Engineer: The target is Sjogren's syndrome/scleroderma autoantigen 1 (autoantigen p27) from Archaea, possibly just one domain of it: MELMRRGATLLSETCPTCGGIMLRYKGVTFCPRCSGFTSVEEVEERLRAPGDLLGDLERMIYDGLREDARALRGAKDAEARSASLRLLKEELEVLEILLRIKDRERSSGK

The starting antibody Fv is: VH: QVQLKQSGPGLVQPGGSLSITCTVSGFSLTSYAVHWVRQSPGKGLEWLGVIFSGGYTLYNTPFTSRLSINKDNSKSQVFFKMNSLQSNDTAIYYCARDYGEEAGSIAYWGQGTLVTVSA VL: DIQMTQSPVILSVSPGERVSFSCRASQSVFEKLHWYQQRTNGSPRLLIKYADELESGIPSRFSGSGSGTDFTLSINSVESEDIADYYCQQVFLLPFTFGAGTKLELK

The predicted pose of the binder on its target:
């Protein structure tokens, strides 16, 4: 509840480890029980931690695309609309690069 | 085709219990959450609770003591049980699947089950 | 609980007219607001997600706008099949809550 009040979104899926709820905040998907996160600040700190970088980046780009598409729909003037479209374009270009990298990794696994 | 089919209407005496079976097809209960919502003249549409793909349940606070949602994934069935019904529980009860990913976008609804609590 | 207030209670219009439905939240729900259509004897049908995202299969004459506390559903040219009740729903906090609805009818 407190995390949702701060902007975390409840997901339809459950935690594969404990079966509890799953939340998403700023592109990070987590189980509150397993992660121990009690604040959005802890989730933001997790964003900076190293890990599966390509997987993390892909998730962040998809979440950013969703967020920025919503912002585009809410744009009140031409300047806000243009800024949103530019950001979406840049995110799609990054996603294309990531998918090409992942495709090369799959191919080079031979 | 996604479908949710609910067991038929019920007449319940005050203090009695309600059981509704929601049989789903076109999707797996292991992949999607199922919500329960009722619609009454007094309170309109009212979210009652949810059973998630993994079986975890959340209930709207006024119903926590008398509502139980369970499922059988292999039979593609969700079971709604509510106890201690009174006249203000007269409503159409729906099971509904959310869209997926984010909870609450309720895209697929059952046909509804009219439940009447006789005075 | 977040209260959702819809107005007016009834909208009476002629075919081809533009119509707008109002929904207000008792506190900001950001863009986490959905719209549903319910025809007589039917189940609710999802129209709009997240204030302005048109659901697949919904005619383009439907649109949504707003954020925060004030939201609008619009039909730019009403057709007879649009006669129904319309509900907003917030998905920002549990419990998810619905407005009382606005009835659309033809003159």
């Amino acid at each position: 509840m407190e995390l949702m009040r701060r902007g975390a979104t409840l997901l339809s899926e459950t935690c594969p480890t404990c079966g509890g709820i799953m939340l998403r905040y700023k592109g990070v998907t987590f189980c509150p029980r397993c992660s121990g996160f009690t604040s959005v600040e802890e989730v933001e700190e997790r964003l900076r931690a190293p890990g599966d970088l390509l997987g993390d980046l892909e998730r962040m780009i998809y979440d950013g695309l969703r967020e920025d598409a919503r912002a585009l729909r809410g744009a009140k003037d031409a300047e806000a609309r243009s800024a949103s479209l530019r950001l979406l374009k840049e995110e799609l270009e990054v996603l294309e690069i990531l998918l090409r990298i992942k495709d090369r990794e799959r191919s080079s696994g031979k | 085709q996604v479908q949710l089919k609910q067991s038929g209407p019920g007449l319940v005496q005050p203090g009695g219990s309600l059981s509704i079976t929601c049989t789903v097809s076109g999707f797996s209960l292991t992949s999607y959450a199922v919500h329960w919502v009722r619609q009454s003249p007094g309170k309109g549409l009212e979210w009652l609770g949810v059973i998630f793909s993994g079986g975890y349940t959340l209930y709207n606070t006024p119903f926590t003591s008398r509502l139980s949602i369970n499922k059988d994934n292999s039979k593609s069935q969700v079971f709604f049980k509510m106890n201690s019904l009174q006249s203000n529980d007269t409503a159409i009860y729906y099971c509904a699947r959310d869209y997926g990913e984010e909870a609450g976008s309720i895209a697929y609804w059952g046909q509804g089950t009219l439940v009447t609590v006789s005075a | 609980d977040i209260q959702m207030t819809q107005s007016p209670v009834i909208l009476s219009v002629s075919p081809g007219e533009r119509v707008s439905f109002s929904c207000r939240a008792s506190q900001s729900v950001f863009e986490k607001l959905h719209w549903y259509q319910q025809r007589t004897n039917g189940s609710p049908r999802l129209l709009i997600k997240y204030a302005d995202e048109l659901e697949s299969g919904i005619p383009s004459r439907f649109s949504g706008s707003g954020s925060g506390t004030d939201f609008t559903l619009s039909i730019n040219s009403v057709e007879s099949e649009d006669i129904a009740d319309y509900y907003c729903q917030q998905v920002f906090l549990l419990p998810f809550t619905f407005g009382a609805g606005t009835k659309l009818e033809l003159k």

Where do they meet?

Analyst: Mainly along the target's loop from G7 to T14, flanked by helical M4 and R5, loop residues G20 and I21, and R24 on a strand. VH covers the L10 to R24 side, while VL reaches M4, R5, T9 and L10. Numbering runs sequentially along each chain. Every structure and every effect on binding here is computed, not measured.

Engineer: What happens with VH G54N and VL K32Y?

Analyst: The modelled interaction gets weaker, with no reliable placement of the antibody. In the starting design, the VH G54 backbone hydrogen-bonds to target T14, and VL K32 to target T9. Either swap could disturb its bond, but the new contacts are unknown.

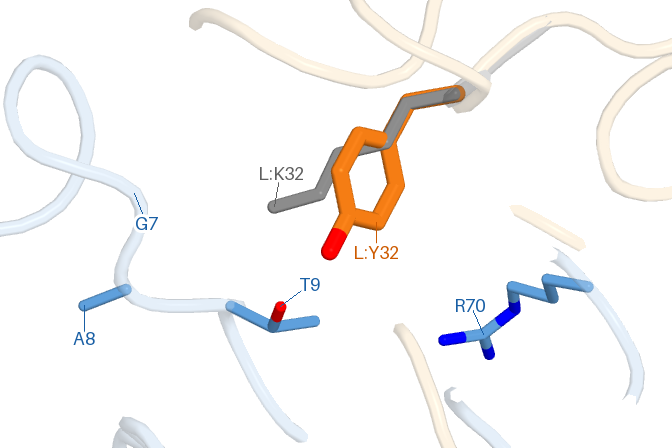
An overlay shows VL K32Y near target G7, A8 and T9, with the old side chain gray, the new one orange and target residues blue. Only one of the repeated predictions is pictured each time, with dashes for its possible hydrogen bonds; the text follows the consensus of the predictions, so the two can differ.

Engineer: And VH F52L with VH S53T, both in CDR-H2?

Analyst: This pair strengthens the modelled interaction and becomes the working design. VH L52 keeps the phenylalanine's packing on target S12 and T14 but gives up L10 and I21, while VH L58 picks up target L10. Where serine only grazed the loop, VH T53 forms a backbone-to-backbone hydrogen bond with target S12, bonds to the T14 backbone and packs on E13. The smaller leucine may let the loops settle closer.

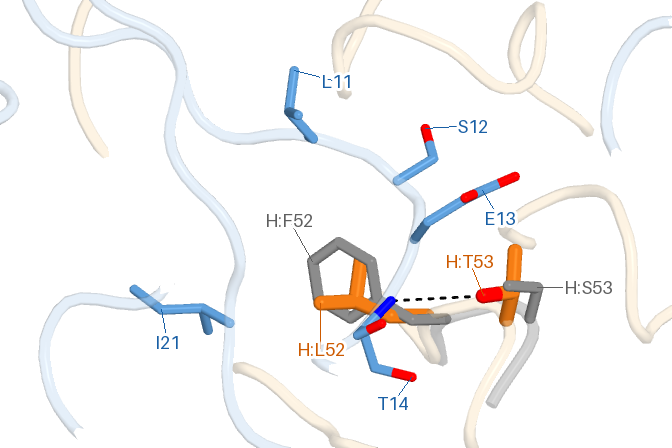
VH F52L and S53T are overlaid beside target S12, E13, T14 and I21.

Engineer: What about VH Y32A, VH D98E and VL E55K?

Analyst: The modelled interaction holds about level, so none is kept. VH 32 and VL 55 have no lasting target contact before or after. VH E98 retains the aspartate's hydrogen bond to target S12 and adds packing there. Elsewhere, VL K32 gains a bond to the target G7 backbone, and VH E101 stops packing on target R24.

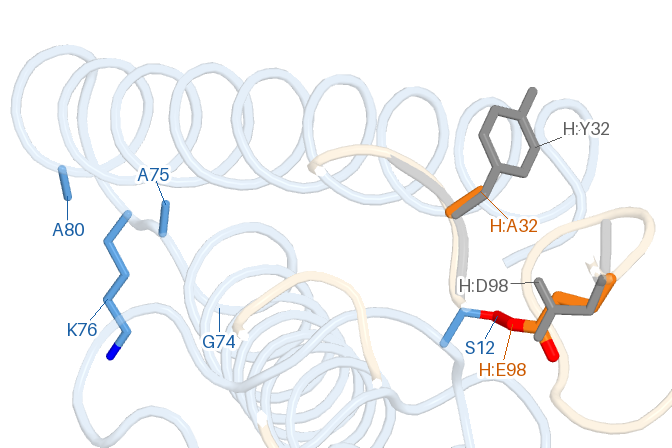
VH D98E and Y32A appear with target S12, G74, A75 and K76.

Engineer: Suppose we combine VH A33N, VH E102N and VL F92E.

Analyst: Then the modelled interaction is much weaker, and the docking is uncertain. In the working design, VH A33 packs on target S12, VH E102 packs on target T9, and VL F92 skims target M4, R5 and G7. Asparagine may crowd the alanine's spot, though any of the swaps could be responsible.

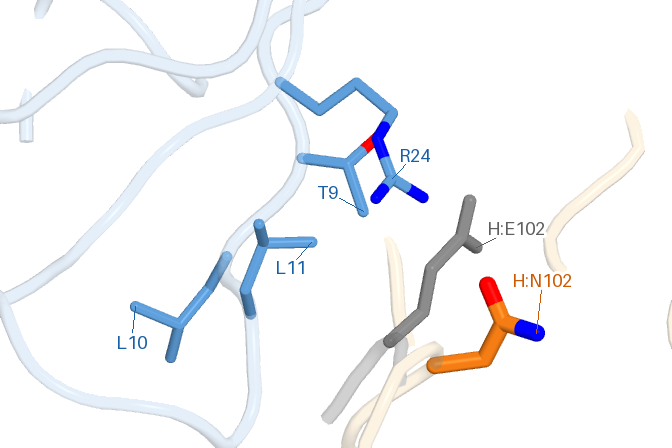
An overlay places VH E102N near target T9, L10, L11 and R24.

Engineer: How do VH T53D and VH A103G fare?

Analyst: They weaken the modelled interaction sharply, leaving no dependable pose. Both original residues bond backbone to backbone, VH T53 with target S12 and VH A103 with target L10, on which it also packs. Aspartate could repel target E13, while glycine removes a methyl group and may loosen CDR-H3.

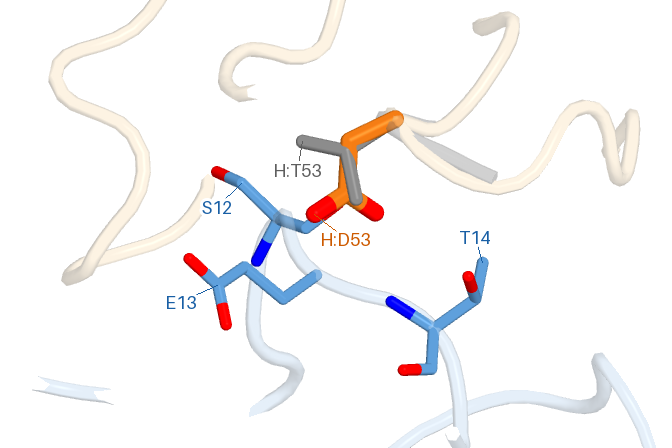
VH T53D is overlaid beside target S12, E13 and T14.

Engineer: Take VH L52I, VH Y56V and VL F92Y.

Analyst: The modelled interaction comes out far weaker, and the complex cannot be placed with confidence. VH L52 rests on target S12 and T14, and VH Y56 on target G20 and I21. Isoleucine branches closer to the backbone, and valine lacks the ring's reach, so either may spoil the fit. The tyrosine at VL 92 alters only a glancing contact.

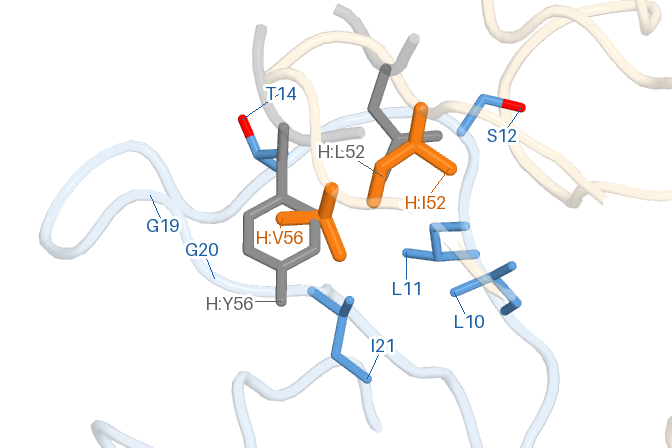
VH L52I and Y56V are shown with target S12, T14, G20 and I21.

Engineer: What if VL F92Y is paired with VH F27M instead?

Analyst: The result is a weaker modelled interaction. VL Y92 packs on target G7, which phenylalanine only brushed, and VH 27 makes no steady target contact either way. The contacts don't explain the loss.

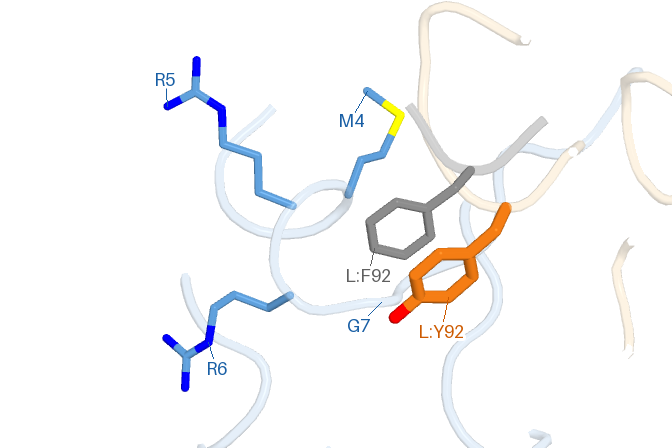
VL F92Y sits near target M4, R5, R6 and G7.

Engineer: Consider VH G54V, G100N and E101V.

Analyst: The modelled interaction weakens greatly, and no trustworthy pose emerges. VH E101 had a salt bridge to target R24 and a backbone bond with target S12, and valine cannot supply the charge. Replacing the glycines may also strain the loops, at VH 54 beside target T14 and at VH 100 near target S12 and E13.

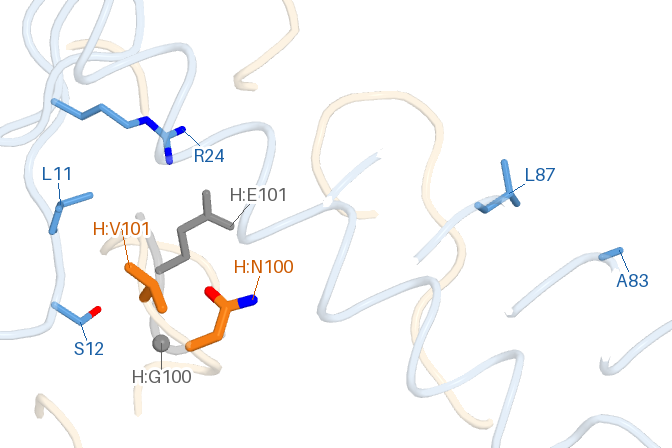
VH E101V and G100N are drawn with target L11, S12 and R24.

Engineer: And VH G26K with VH G54M?

Analyst: Together they make the modelled interaction weaker. VH 26 has no steady contact in either form. VH M54 packs on target T14, but the glycine's backbone hydrogen bond is gone. That looks like a poor trade, although an indirect effect of the lysine remains possible.

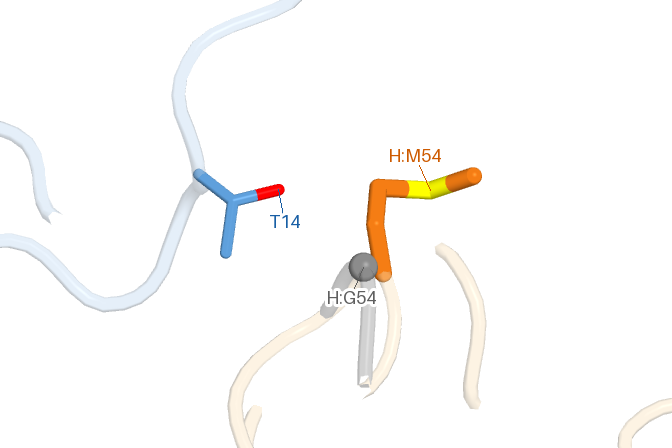
An overlay shows VH G54M beside target T14.

Engineer: What do VL E55H and VL L93D do?

Analyst: The modelled interaction gets stronger, and both enter the working design. VL L93 in CDR-L3 packed on target M4 and R5. Aspartate lets go of M4 but keeps the R5 packing and adds a salt bridge to it. That charge pairing is the likelier cause, since VL 55 makes no steady contact. VL K32 also gains a bond to the target G7 backbone, while VH E101 loses its packing on target R24.

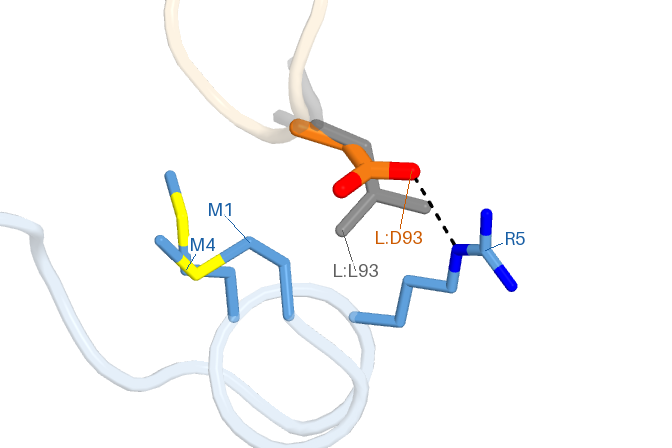
VL L93D is shown with target M1, M4 and R5.

Engineer: How about VH A103S with VL D93Y?

Analyst: Here the modelled interaction turns weaker. VH S103 keeps alanine's backbone bond and packing with target L10. VL Y93 spreads over target M1, M4 and R5 and hydrogen-bonds to R5, but the salt bridge is lost. Charge may matter more than coverage here, though a polar serine beside leucine could also cost something.

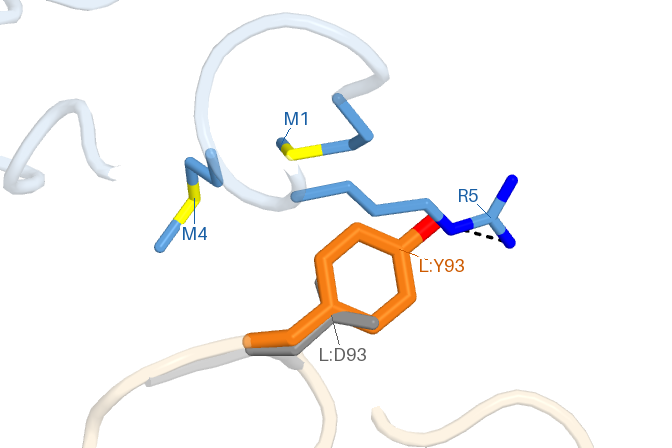
VL D93Y appears alongside target M1, M4 and R5.

Engineer: What comes of VH G54N with VH E101Q?

Analyst: A far weaker modelled interaction. VH N54 trades glycine's backbone bond for a side-chain bond and packing on target T14, and bonds to the target G19 backbone. VH Q101 keeps the backbone bonds to target S12, but the salt bridge to target R24 becomes an ordinary hydrogen bond. VH G100 also loses a bond to target S12. The missing charge is a plausible cause, but the glycine swap may share the blame.

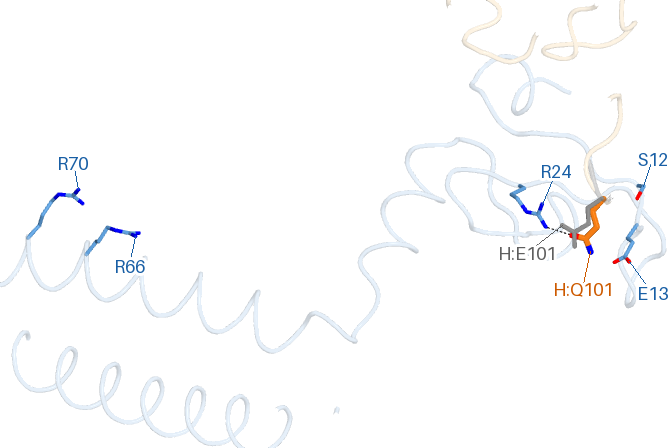
VH E101Q is drawn among target S12, E13, R24 and R66.

Engineer: And VH G54S, D98Y and E101L?

Analyst: With these the modelled interaction is much weaker, and the binding arrangement is unresolved. Leucine removes the charge facing target R24, tyrosine puts a bulky ring where VH D98 bonded to target S12, and serine replaces the glycine at target T14. Their effects can't be separated.

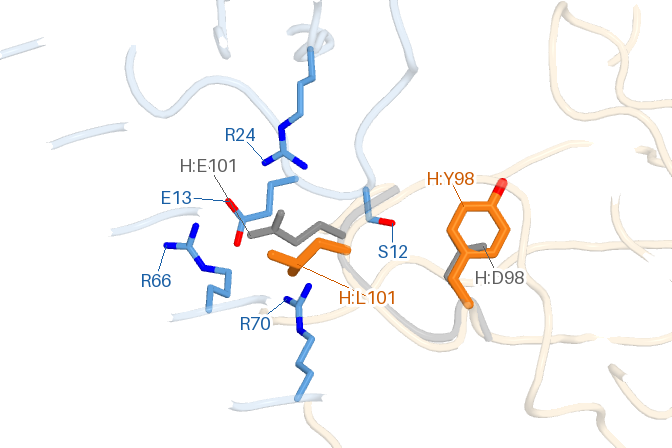
VH E101L and D98Y are overlaid near target S12, E13 and R24.

Engineer: What about VH E101D, VH A103V and VL F30L?

Analyst: This design has a stronger modelled interaction and takes over as the working design. VH D101 keeps the R24 salt bridge and S12 backbone bonds on the target, and the shorter acid no longer lies close to the like-charged target D63. VH V103 keeps its backbone bond to target L10 and extends its packing from L10 to L11 and S12. VL L30 just reaches target G7. A bond to target S12 is gained at VH T53 and lost at VH G100. Less repulsion and fuller packing may both help.

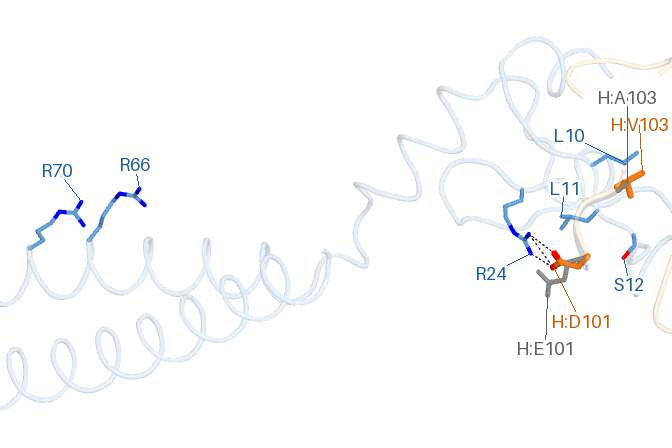
VH E101D and A103V are shown with target L10, L11, S12 and R24.

Engineer: Does VH S31N with VH V103L change anything?

Analyst: The modelled interaction is essentially unchanged, so the working design stands. VH L103 makes the same contacts as valine, and VH N31 loses serine's faint touch on target S12. Hydrogen bonds around that target serine reshuffle, and VL L94 gains packing on target L10. VH 103 seems to accept either hydrophobic side chain.

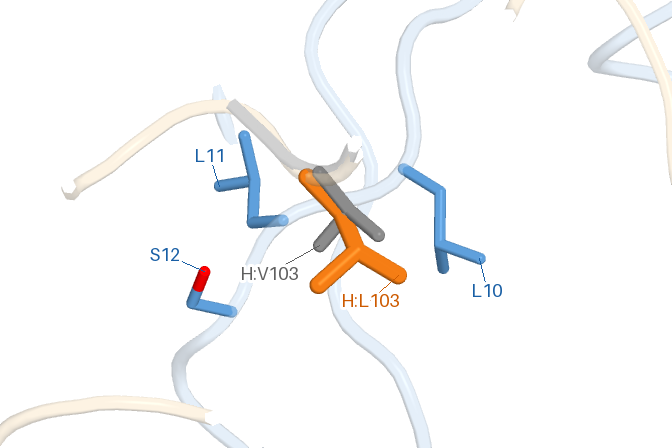
VH V103L lies beside target L10, L11 and S12.

Engineer: And VH Y56H, VL K32R and VL F92N?

Analyst: They leave the modelled interaction about the same and aren't carried forward. VH H56 keeps target G20 but loses I21, which VH L58 picks up. VL R32 preserves lysine's hydrogen bonds to target G7, A8 and T9 and adds packing on G7. VL N92 loses the ring's packing on target R5, and VH T53 drops its bond to target T14. Gains and losses may cancel.

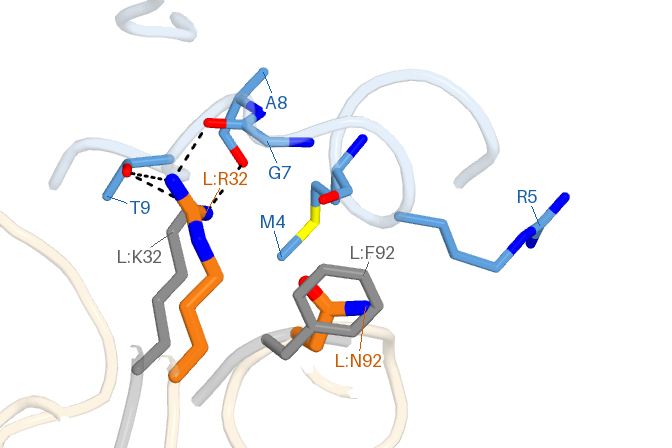
VL K32R and F92N appear with target R5, G7, A8 and T9.

Engineer: What happens with VL F92I and VL L94Y?

Analyst: The modelled interaction grows stronger, and both swaps are kept. VL 92 still packs on target R5 and VL 94 on target M4, so the changes show up among their neighbours. VL I2 now packs on target R5, VL Q27 hydrogen-bonds to it, and VL K32 packs on target G7, while bonds to the target A8 and T14 backbones are lost. The smaller isoleucine may let VL close around the arginine.

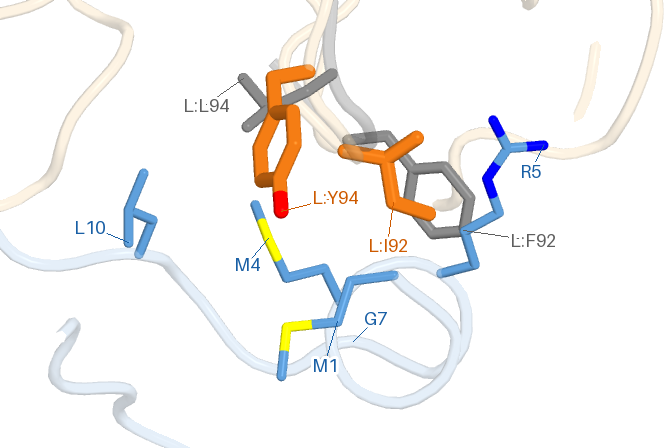
VL L94Y and F92I are drawn with target M1, M4, R5 and G7.

Engineer: So which design is best overall?

Analyst: That last one, with a confidently placed interface and a far stronger modelled interaction than the start. It carries VH F52L, S53T, E101D and A103V, and VL F30L, E55H, F92I, L93D and L94Y: VH: QVQLKQSGPGLVQPGGSLSITCTVSGFSLTSYAVHWVRQSPGKGLEWLGVILTGGYTLYNTPFTSRLSINKDNSKSQVFFKMNSLQSNDTAIYYCARDYGDEVGSIAYWGQGTLVTVSA VL: DIQMTQSPVILSVSPGERVSFSCRASQSVLEKLHWYQQRTNGSPRLLIKYADELHSGIPSRFSGSGSGTDFTLSINSVESEDIADYYCQQVIDYPFTFGAGTKLELK

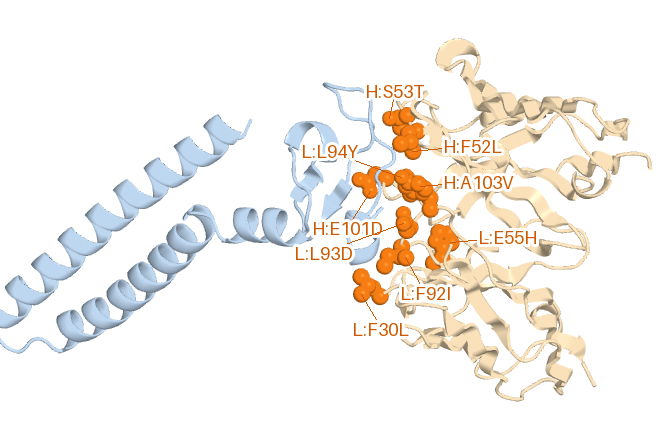
The whole final complex shows the target in pale blue, the binder in pale orange and the side chains changed from the start as orange spheres.

Engineer: What does this target want from a binder?

Analyst: The predictions favor backbone pairing with its L10 to T14 loop, with an acid facing the arginine on each side. That means aspartate at VH 101 for target R24 and at VL 93 for target R5. Along the loop they favor leucine at VH 52, threonine at VH 53, glycine at VH 54, and valine or leucine at VH 103. A ring at VH 56 suits target G20, lysine or arginine at VL 32 suits G7 and T9, and VL I92 with Y94 suits R5 and M4.

They argue against neutralizing either acid or replacing VH G54, even when the replacement adds contacts, and more tentatively against an acid at VH 53. Because the swaps come in groups, each preference for a single position is an inference.